Researcher: The binder covers a largely hydrophobic surface of a bacterial short-chain dehydrogenase, made up of an exposed β-strand and the helices on either side.

The target sequence is MEVNFFGVLNVTQAVLPQFRKQGSGHLIQVTSMGGVMVFPNLGGYHASKWAVEGLTESLVQEVSKFGIKVTLVEPGGYETDWAGASAVHAAPLPQYDFIRQDMMAMAERMPANFVGNPAATGPAILKLVDAPEPPLRLLLGVAPTLMIGDIYAKRLQTWKDWEHVTIAATGK

The starting minibinder is MNFKTVVIISDDSKEIVLKIVKSLYEEMKRKGKKYKIKVIGIPDKDGKVEIDNYEDDSKSGVYYVDKNGKKTRIL

Folding the sequences together gives this model.
Amino acid sequence: MEVNFFGVLNVTQAVLPQFRKQGSGHLIQVTSMGGVMVFPNLGGYHASKWAVEGLTESLVQEVSKFGIKVTLVEPGGYETDWAGASAVHAAPLPQYDFIRQDMMAMAERMPANFVGNPAATGPAILKLVDAPEPPLRLLLGVAPTLMIGDIYAKRLQTWKDWEHVTIAATGK
Amino acid sequence: MNFKTVVIISDDSKEIVLKIVKSLYEEMKRKGKKYKIKVIGIPDKDGKVEIDNYEDDSKSGVYYVDKNGKKTRIL
């Protein structure tokens, strides 16, 4: 976490003065769907990606009035070995076998275009660069599109279901 | 001519950034876009990658820039 996160911070800080002097510029931070959702056995990876997401979202609030655009590009990292056939850091403990079995079952149900083609990313980024008002976040690929909605709907519903407890915790 | 300053960075492997940059460069060429785009992966101690687009297309490409500022074309 330390090297990757602080490396991003250092580069961002070096670039912003130039962008502010120009009154323009587009900072595109490539993270991952793993910065907005999580999978088991990858806690350190997710912690690093989530830290960059938080840093970048805070940054956009600070710099937008200077004409600086900021976007988090969040690829489904399925061009990598995560869902691939044989690239493996297997957890050897049998009590966690259900995690591997659940991931394998999920992978078998996915559509053929679940793993993204890197060659399709250029057109997406060009549309982003040409957009007069680009989004803060752009997911890339079918995988994050299929998964993110339910994850975040569930999170919002939990906060709603416990809202009375939350408000009561303010105290009078 | 459209001139835009874009910086692309990642906290992760420079392989994914390079694949994105290659795809972006090829799409820019296909559409005739003449943007100047600076790409910065997580800098290793040796350098960074840039896309340079020139009106003379023979000079356009993807370049590795070492810490001394020396450019080497890689696409």
């Amino acid at each position: 976490m330390e090297v990757n996160f602080f490396g991003v911070l250092n580069v961002t800080q070096a670039v912003l003065p130039q962008f502010r002097k120009q009154g323009s510029g587009h900072l595109i931070q490539v993270t991952s769907m793993g910065g907005v959702m999580v999978f088991p056995n990858l806690g350190g990876y997710h912690a690093s990606k989530w830290a960059v997401e938080g840093l970048t979202e805070s940054l956009v609030q600070e710099v937008s009035k200077f004409g600086i655009k900021v976007t988090l590009v969040e690829p489904g990292g399925y061009e990598t070995d995560w869902a691939g056939a044989s690239a493996v850091h297997a957890a050897p403990l049998p009590q966690y076998d259900f995690i591997r079995q659940d991931m394998m079952a999920m992978a078998e149900r996915m559509p053929a275009n679940f793993v993204g083609n890197p060659a399709a990313t250029g057109p997406a980024i060009l549309k982003l660069v040409d957009a007069p008002e680009p989004p803060l976040r752009l997911l890339l690929g079918v995988a994050p599109t299929l998964m993110i909605g339910d994850i975040y709907a569930k999170r919002l519903q939990t906060w709603k279901d416990w809202e009375h407890v939350t408000i009561a915790a303010t105290g009078k | 001519m459209n001139f835009k300053t874009v910086v692309i960075i990642s906290d992760d492997s420079k392989e994914i950034v390079l694949k994105i940059v290659k795809s972006l460069y090829e799409e820019m060429k296909r559409k005739g876009k003449k943007y100047k785009i600076k790409v910065i992966g997580i800098p290793d101690k040796d350098g960074k990658v840039e896309i340079d687009n020139y009106e003379d297309d023979s000079k356009s490409g993807v370049y590795y820039v070492d810490k001394n500022g020396k450019k080497t074309r890689i696409l």

How do they fit together?

Modeller: All structures and binding effects here are computed, with nothing measured. The binder's first strand pairs with the target strand from His26 to Val30, and the following loop reaches target Lys49. Its first helix lies along target residues Pro118 to Leu126. Each mutant is compared with the reference, the best design so far.

Researcher: What happens to the binder with threonine 5 to leucine, lysine 19 to leucine, glutamate 27 to arginine and lysine 33 to arginine?

Modeller: Predicted affinity is far lower. In the reference, strand residue 5 touches target Phe19, helix residues 19 and 27 meet the target's Pro118 to Leu126 stretch, and loop residue 33 forms a salt bridge with target Asp130. The mutant cannot be placed reliably, so its contacts offer no explanation.

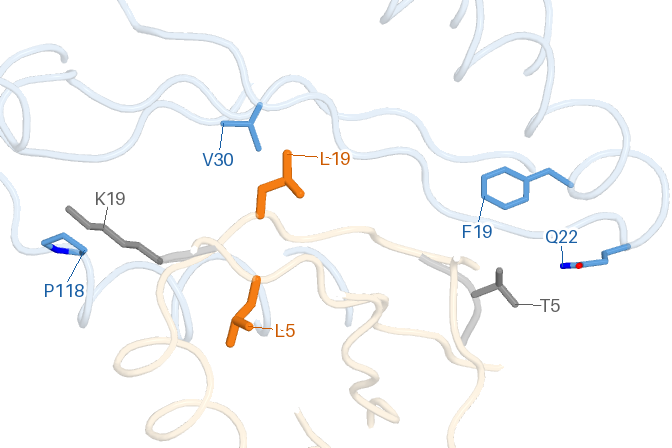
Threonine 5 to leucine and lysine 19 to leucine, overlaid on the reference pose near target Phe19 and Pro118, with old side chains gray, new ones orange and target residues blue. Here and below, any dashes link polar atoms that lie close in one sampled model; the text counts only contacts that most of the models share.

Researcher: And isoleucine 8 to methionine, isoleucine 9 to lysine, aspartate 11 to leucine and glutamate 27 to arginine?

Modeller: This mutant scores far below the reference. The binder shifts, with Met8 taking over the strand pairing from position 9, where lysine only grazes target Val30. Leu11 gives up the salt bridge to target Lys49, and a new one from Arg27 to target Asp130 apparently cannot compensate.

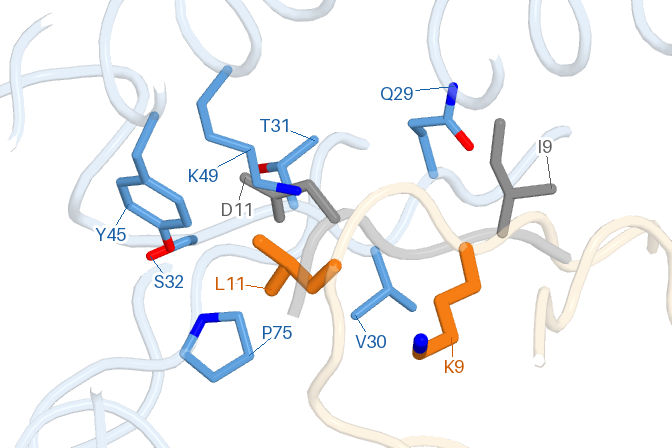
Aspartate 11 to leucine and isoleucine 9 to lysine near target Val30 and Lys49, with the old binder overlaid on the new pose.

Researcher: What about aspartate 12 to serine, serine 23 to glutamate, leucine 24 to alanine and isoleucine 42 to threonine?

Modeller: They are predicted to weaken binding greatly. On the helix, Glu23 loses serine's hydrogen bonds to the target backbone, and Ala24 no longer reaches target Leu126, which probably loosens the fit. Loop residue 12 swaps its salt bridge with target Lys49 for hydrogen bonds, while position 42 has little contact either way.

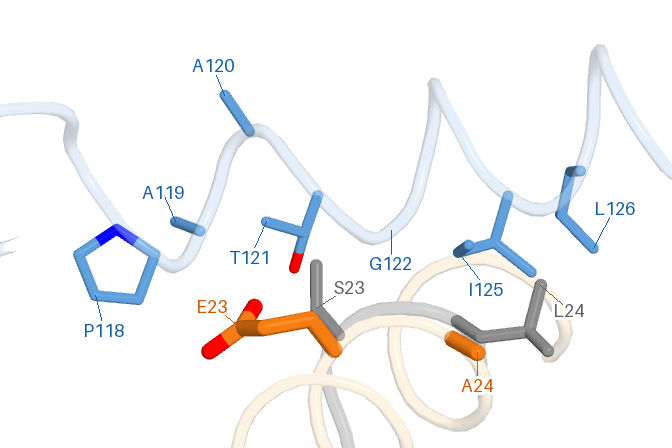
Serine 23 to glutamate and leucine 24 to alanine beside target Ala119, Ile125 and Leu126.

Researcher: How about lysine 4 to leucine, valine 7 to alanine, aspartate 12 to asparagine and methionine 28 to phenylalanine?

Modeller: Predicted affinity is essentially unchanged. Positions 4 and 12 lose their salt bridges, suggesting neither is essential, though Asn12 adds hydrogen bonds to the target backbone. Ala7 loses target Leu27 but stays paired with the strand, and Phe28 rests against target Leu126 as methionine does.

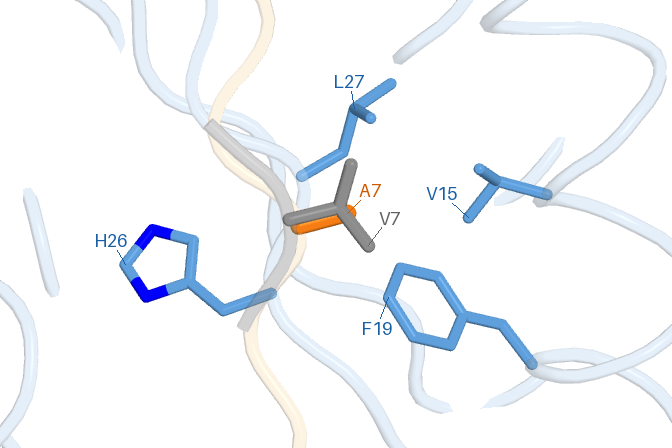
Valine 7 to alanine near target Val15, Phe19 and Leu27.

Researcher: What does aspartate 12 to tyrosine do alone?

Modeller: It is predicted to strengthen binding, and this mutant becomes the reference. The loop gives up its salt bridge to target Lys49. Instead, tyrosine lies against target Val30, Thr31, Tyr78 and Asp81, hydrogen bonding to Asp81 and the Thr31 backbone. A ring that buries surface while offering a polar tip seems worth more than the charge pair.

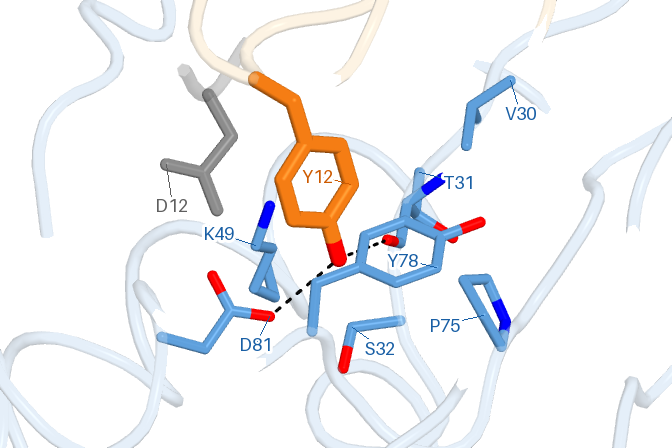
Aspartate 12 to tyrosine among target Thr31, Lys49, Tyr78 and Asp81.

Researcher: With Tyr12 kept, what about isoleucine 9 to valine, serine 23 to arginine, leucine 24 to valine and lysine 33 to alanine?

Modeller: Predicted affinity falls steeply. Val9 no longer reaches target Thr12 or Leu27, and Val24 loses target Gly122 and Leu126. Arg23 lacks serine's hydrogen bonds, and Ala33 drops the salt bridge to target Asp130. Every site loses something, so the blame cannot be assigned to one.

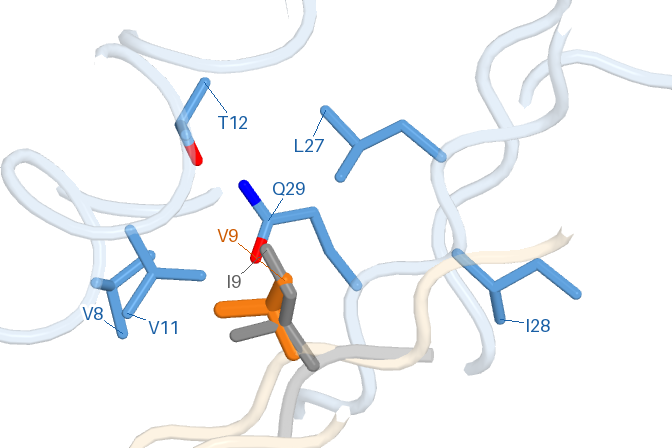
Isoleucine 9 to valine near target Val8, Thr12 and Leu27.

Researcher: And valine 7 to tyrosine, isoleucine 8 to arginine, isoleucine 9 to phenylalanine and isoleucine 20 to aspartate?

Modeller: The mutant scores level with the reference. Its strand slips by one residue, so Arg8 takes over the pairing, Tyr7 meets target Ile28, Val30 and Ile125, and Phe9 touches Val30. On the helix, Asp20 trades nonpolar contacts for a hydrogen bond to target Thr121. Backbone pairing can apparently accommodate quite different side chains.

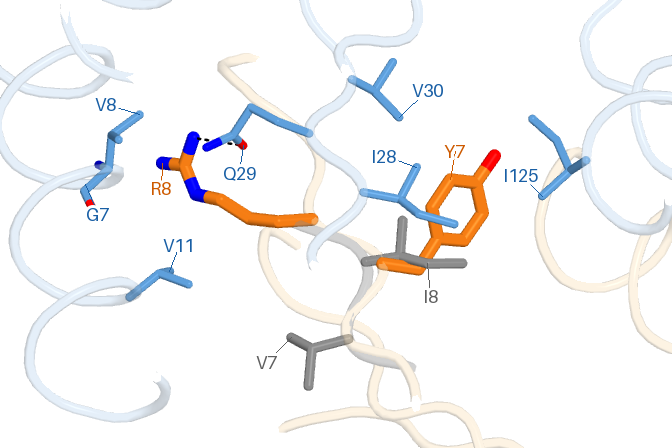
Isoleucine 8 to arginine and valine 7 to tyrosine near target Ile28, Gln29 and Val30.

Researcher: What about serine 23 to threonine?

Modeller: Predicted affinity stays about the same. Threonine keeps a hydroxyl close to the binder's helix and makes the same hydrogen bonds to the backbone of target Ala119 and Gly122. Its extra methyl finds no new partner.

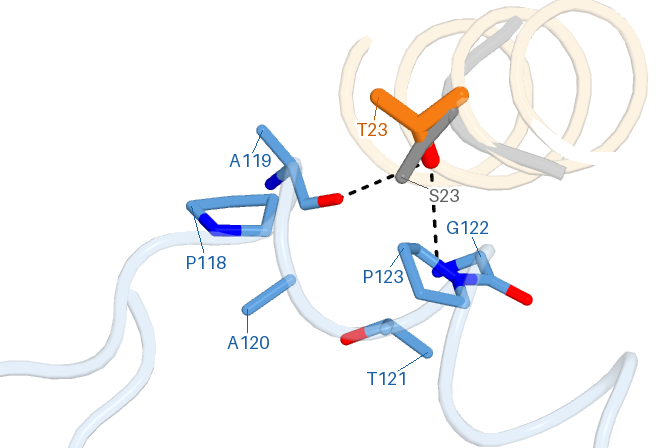
Serine 23 to threonine beside target Ala119 and Gly122.

Researcher: And valine 7 to alanine, isoleucine 20 to lysine, serine 23 to aspartate and lysine 33 to arginine?

Modeller: Together they are predicted to weaken binding sharply. Asp23 has no lasting contact with the target. Lys20 gains a salt bridge to target Asp81 but leaves Tyr78 and Pro118, and Arg33 keeps its salt bridge but leaves target Leu126. Ala7 again loses target Leu27, which an earlier mutant tolerates, so the other mutations are likelier causes.

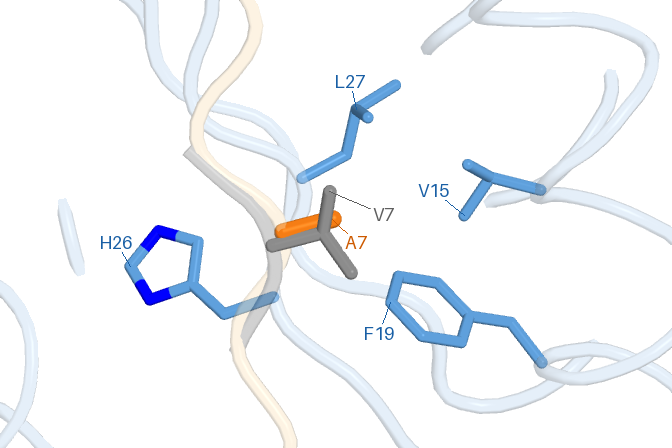
Valine 7 to alanine beside target Val15, Phe19 and Leu27.

Researcher: How does isoleucine 9 to tryptophan fare?

Modeller: It scores on a par with the reference. Strand pairing holds, and the ring stays against target Val8 and Val11, gaining Gly7 while losing Thr12, Leu27 and Gln29. The extra bulk seems to relocate contact without improving it.

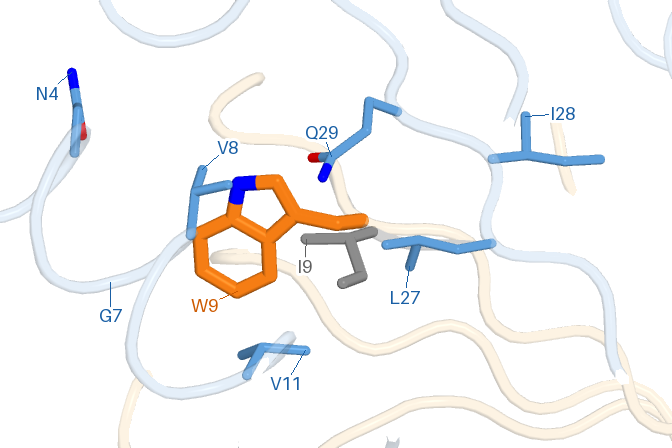
Isoleucine 9 to tryptophan near target Gly7, Val8 and Val11.

Researcher: What about valine 6 to isoleucine, serine 23 to leucine, glutamate 27 to asparagine and lysine 33 to histidine?

Modeller: Predicted affinity is much lower. Ile6 keeps valine's partners on the target, but Leu23 has no hydroxyl to bond with the target backbone. Asn27 loses target Leu126, and His33 reduces the salt bridge with target Asp130 to a hydrogen bond. These losses along the target helix plausibly add up.

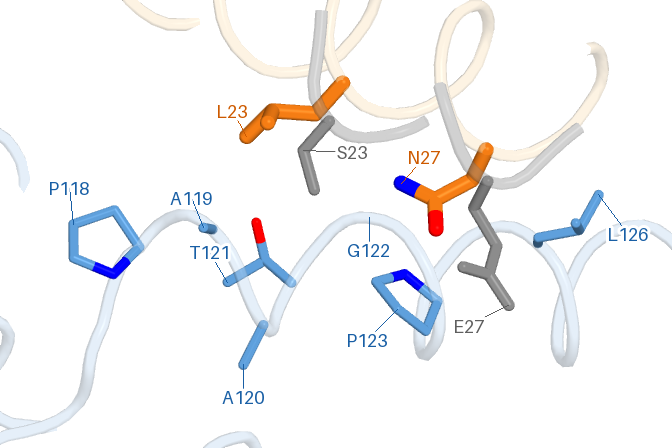
Serine 23 to leucine and glutamate 27 to asparagine near target Ala119, Gly122 and Leu126.

Researcher: And lysine 4 to arginine, aspartate 11 to glutamate, tyrosine 12 to histidine and glutamate 27 to histidine?

Modeller: This one scores below the reference. Arg4 loses a hydrogen bond to target Val129, and His12 keeps tyrosine's hydrogen bonds but has less contact with target Thr31. Glu11 preserves the salt bridge to target Lys49, and His27 retains glutamate's partners. The smaller ring at 12 may contribute, but no cause stands out.

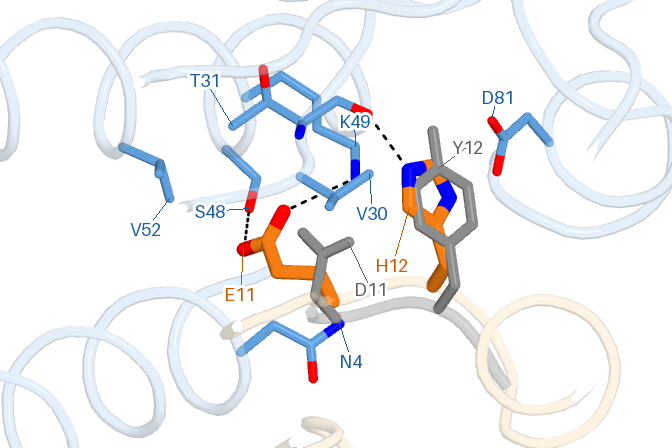
Tyrosine 12 to histidine and aspartate 11 to glutamate near target Thr31, Lys49 and Asp81.

Researcher: What does isoleucine 9 to tyrosine do?

Modeller: It leaves predicted affinity much as it is. Like tryptophan, tyrosine exchanges isoleucine's contacts with target Thr12, Leu27 and Gln29 for one with Gly7, and keeps the pairing. This strand position apparently has room for a ring without rewarding one.

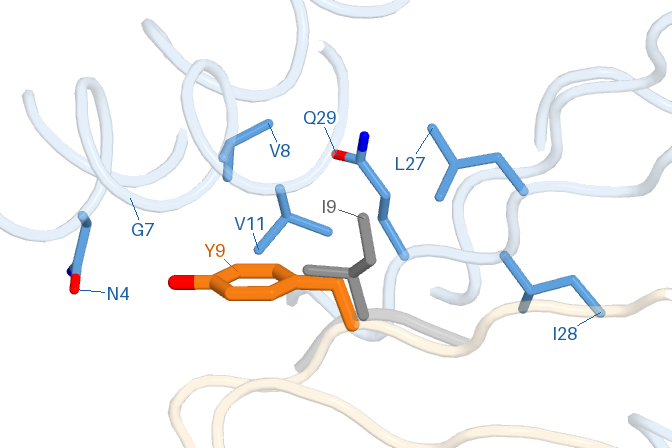
Isoleucine 9 to tyrosine near target Gly7, Val8 and Val11.

Researcher: And aspartate 11 to leucine by itself?

Modeller: The mutant scores about even with the reference. The loop loses its salt bridge to target Lys49, while leucine nestles against target Asn4, Val8 and Lys49. Either the charge pair contributes little or the new packing replaces it.

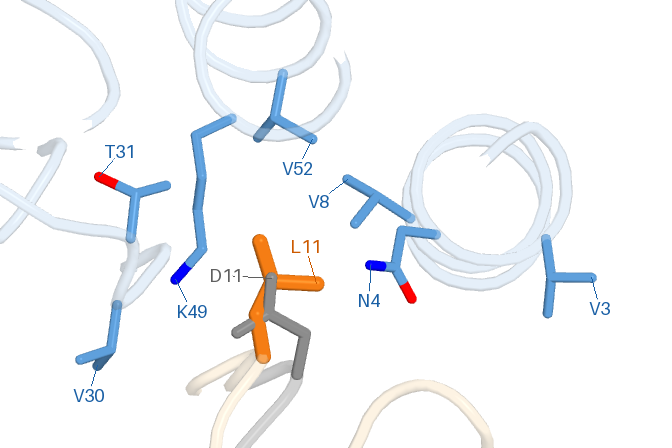
Aspartate 11 to leucine near target Asn4, Val8 and Lys49.

Researcher: What about threonine 5 to leucine, aspartate 11 to glycine, isoleucine 40 to threonine and aspartate 44 to glutamate?

Modeller: Predicted affinity is higher, making this the new reference. The strand slides by one residue. Position 5 leaves target Phe19 and Gln22 for His26, Ile28 and Val129, a largely nonpolar site suited to leucine, while binder Val6 now faces target Phe19. Gly11 loses the salt bridge, Thr40 on the second strand still touches target Val11, and Glu44 only brushes it. The repacking may explain the gain, though no mutation is isolated and similar slips bring no benefit in earlier mutants.

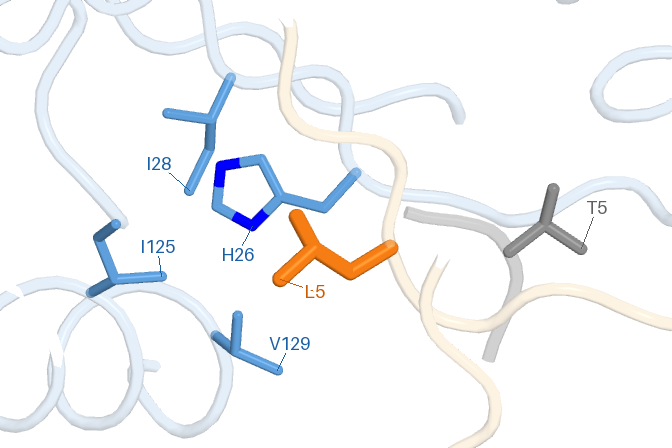
Threonine 5 to leucine near target His26, Ile28 and Val129, with the old binder overlaid on the new pose.

Researcher: From there, what about serine 10 to leucine, isoleucine 16 to valine, serine 23 to tryptophan and leucine 24 to tyrosine?

Modeller: They are predicted to weaken binding substantially. Leu10 keeps the strand pairing and adds nonpolar contacts, and Tyr24 keeps leucine's partners. However, Val16 leaves target Tyr78 for Pro118, and Trp23 loses serine's hydrogen bonds. Bulky residues may fit poorly where the two helices come close.

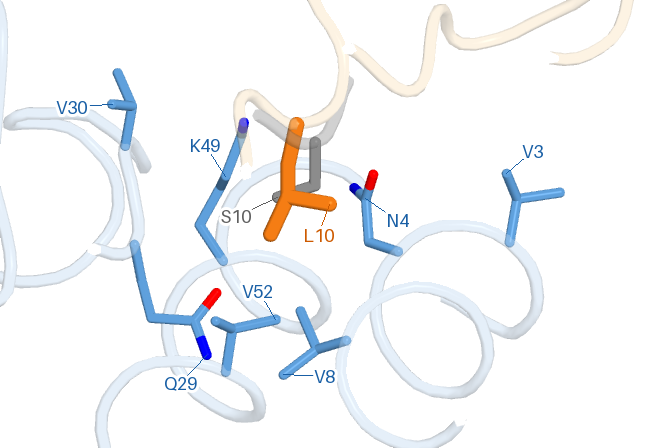
Serine 10 to leucine near target Val8, Val30 and Val52.

Researcher: And valine 6 to tryptophan, tyrosine 12 to serine, lysine 19 to isoleucine and glutamate 27 to leucine?

Modeller: This mutant scores far below the reference. The binder shifts, and Trp6 loses valine's contacts with target Val15, Phe19 and Leu27, along with some strand pairing, perhaps because it is too large. Ser12 abandons target Tyr78 and Asp81 for Lys49. Helix residues Ile19 and Leu27 keep their old partners.

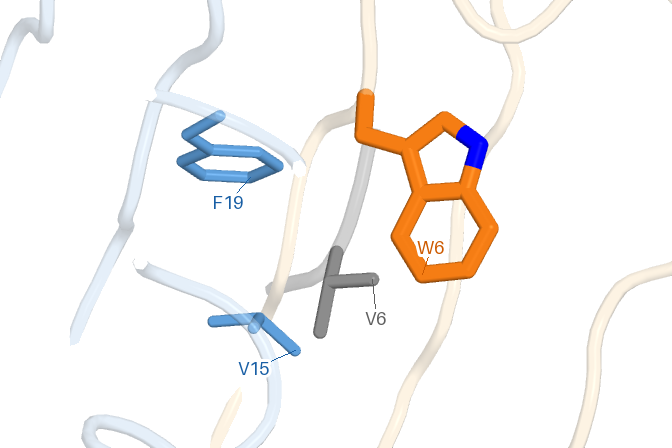
Valine 6 to tryptophan near target Val15 and Phe19, with the old binder overlaid on the new pose.

Researcher: Which design comes out best overall?

Modeller: The one combining aspartate 12 to tyrosine with threonine 5 to leucine, aspartate 11 to glycine, isoleucine 40 to threonine and aspartate 44 to glutamate. Its interface is confidently modelled, and its predicted affinity is far above the starting design's.

Its sequence is MNFKLVVIISGYSKEIVLKIVKSLYEEMKRKGKKYKIKVTGIPEKDGKVEIDNYEDDSKSGVYYVDKNGKKTRIL

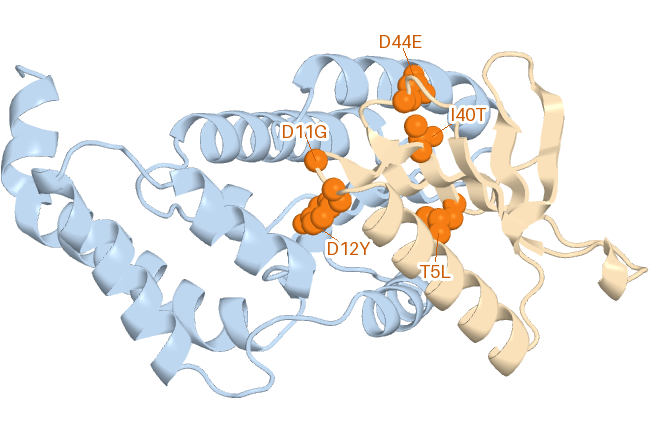
The final complex, with the target pale blue, the binder pale orange and side chains that differ from the start as orange spheres.

Researcher: What does this target want from a binder?

Modeller: The predictions favor a strand paired with target His26 to Val30, carrying aliphatic side chains at binder positions 5, 6 and 8. They favor tyrosine at 12, reaching target Tyr78 and Asp81, which is the only gain traced to one mutation. Salt bridges to target Lys49 appear dispensable.

Against the target helix, they favor serine or threonine at 23 for backbone hydrogen bonds, leucine at 24 for Ile125 and Leu126, and lysine at 33 for Asp130. Large or charged residues at 23, smaller ones at 24 and tryptophan at 6 look best avoided, although that evidence comes entirely from mutants with several changes.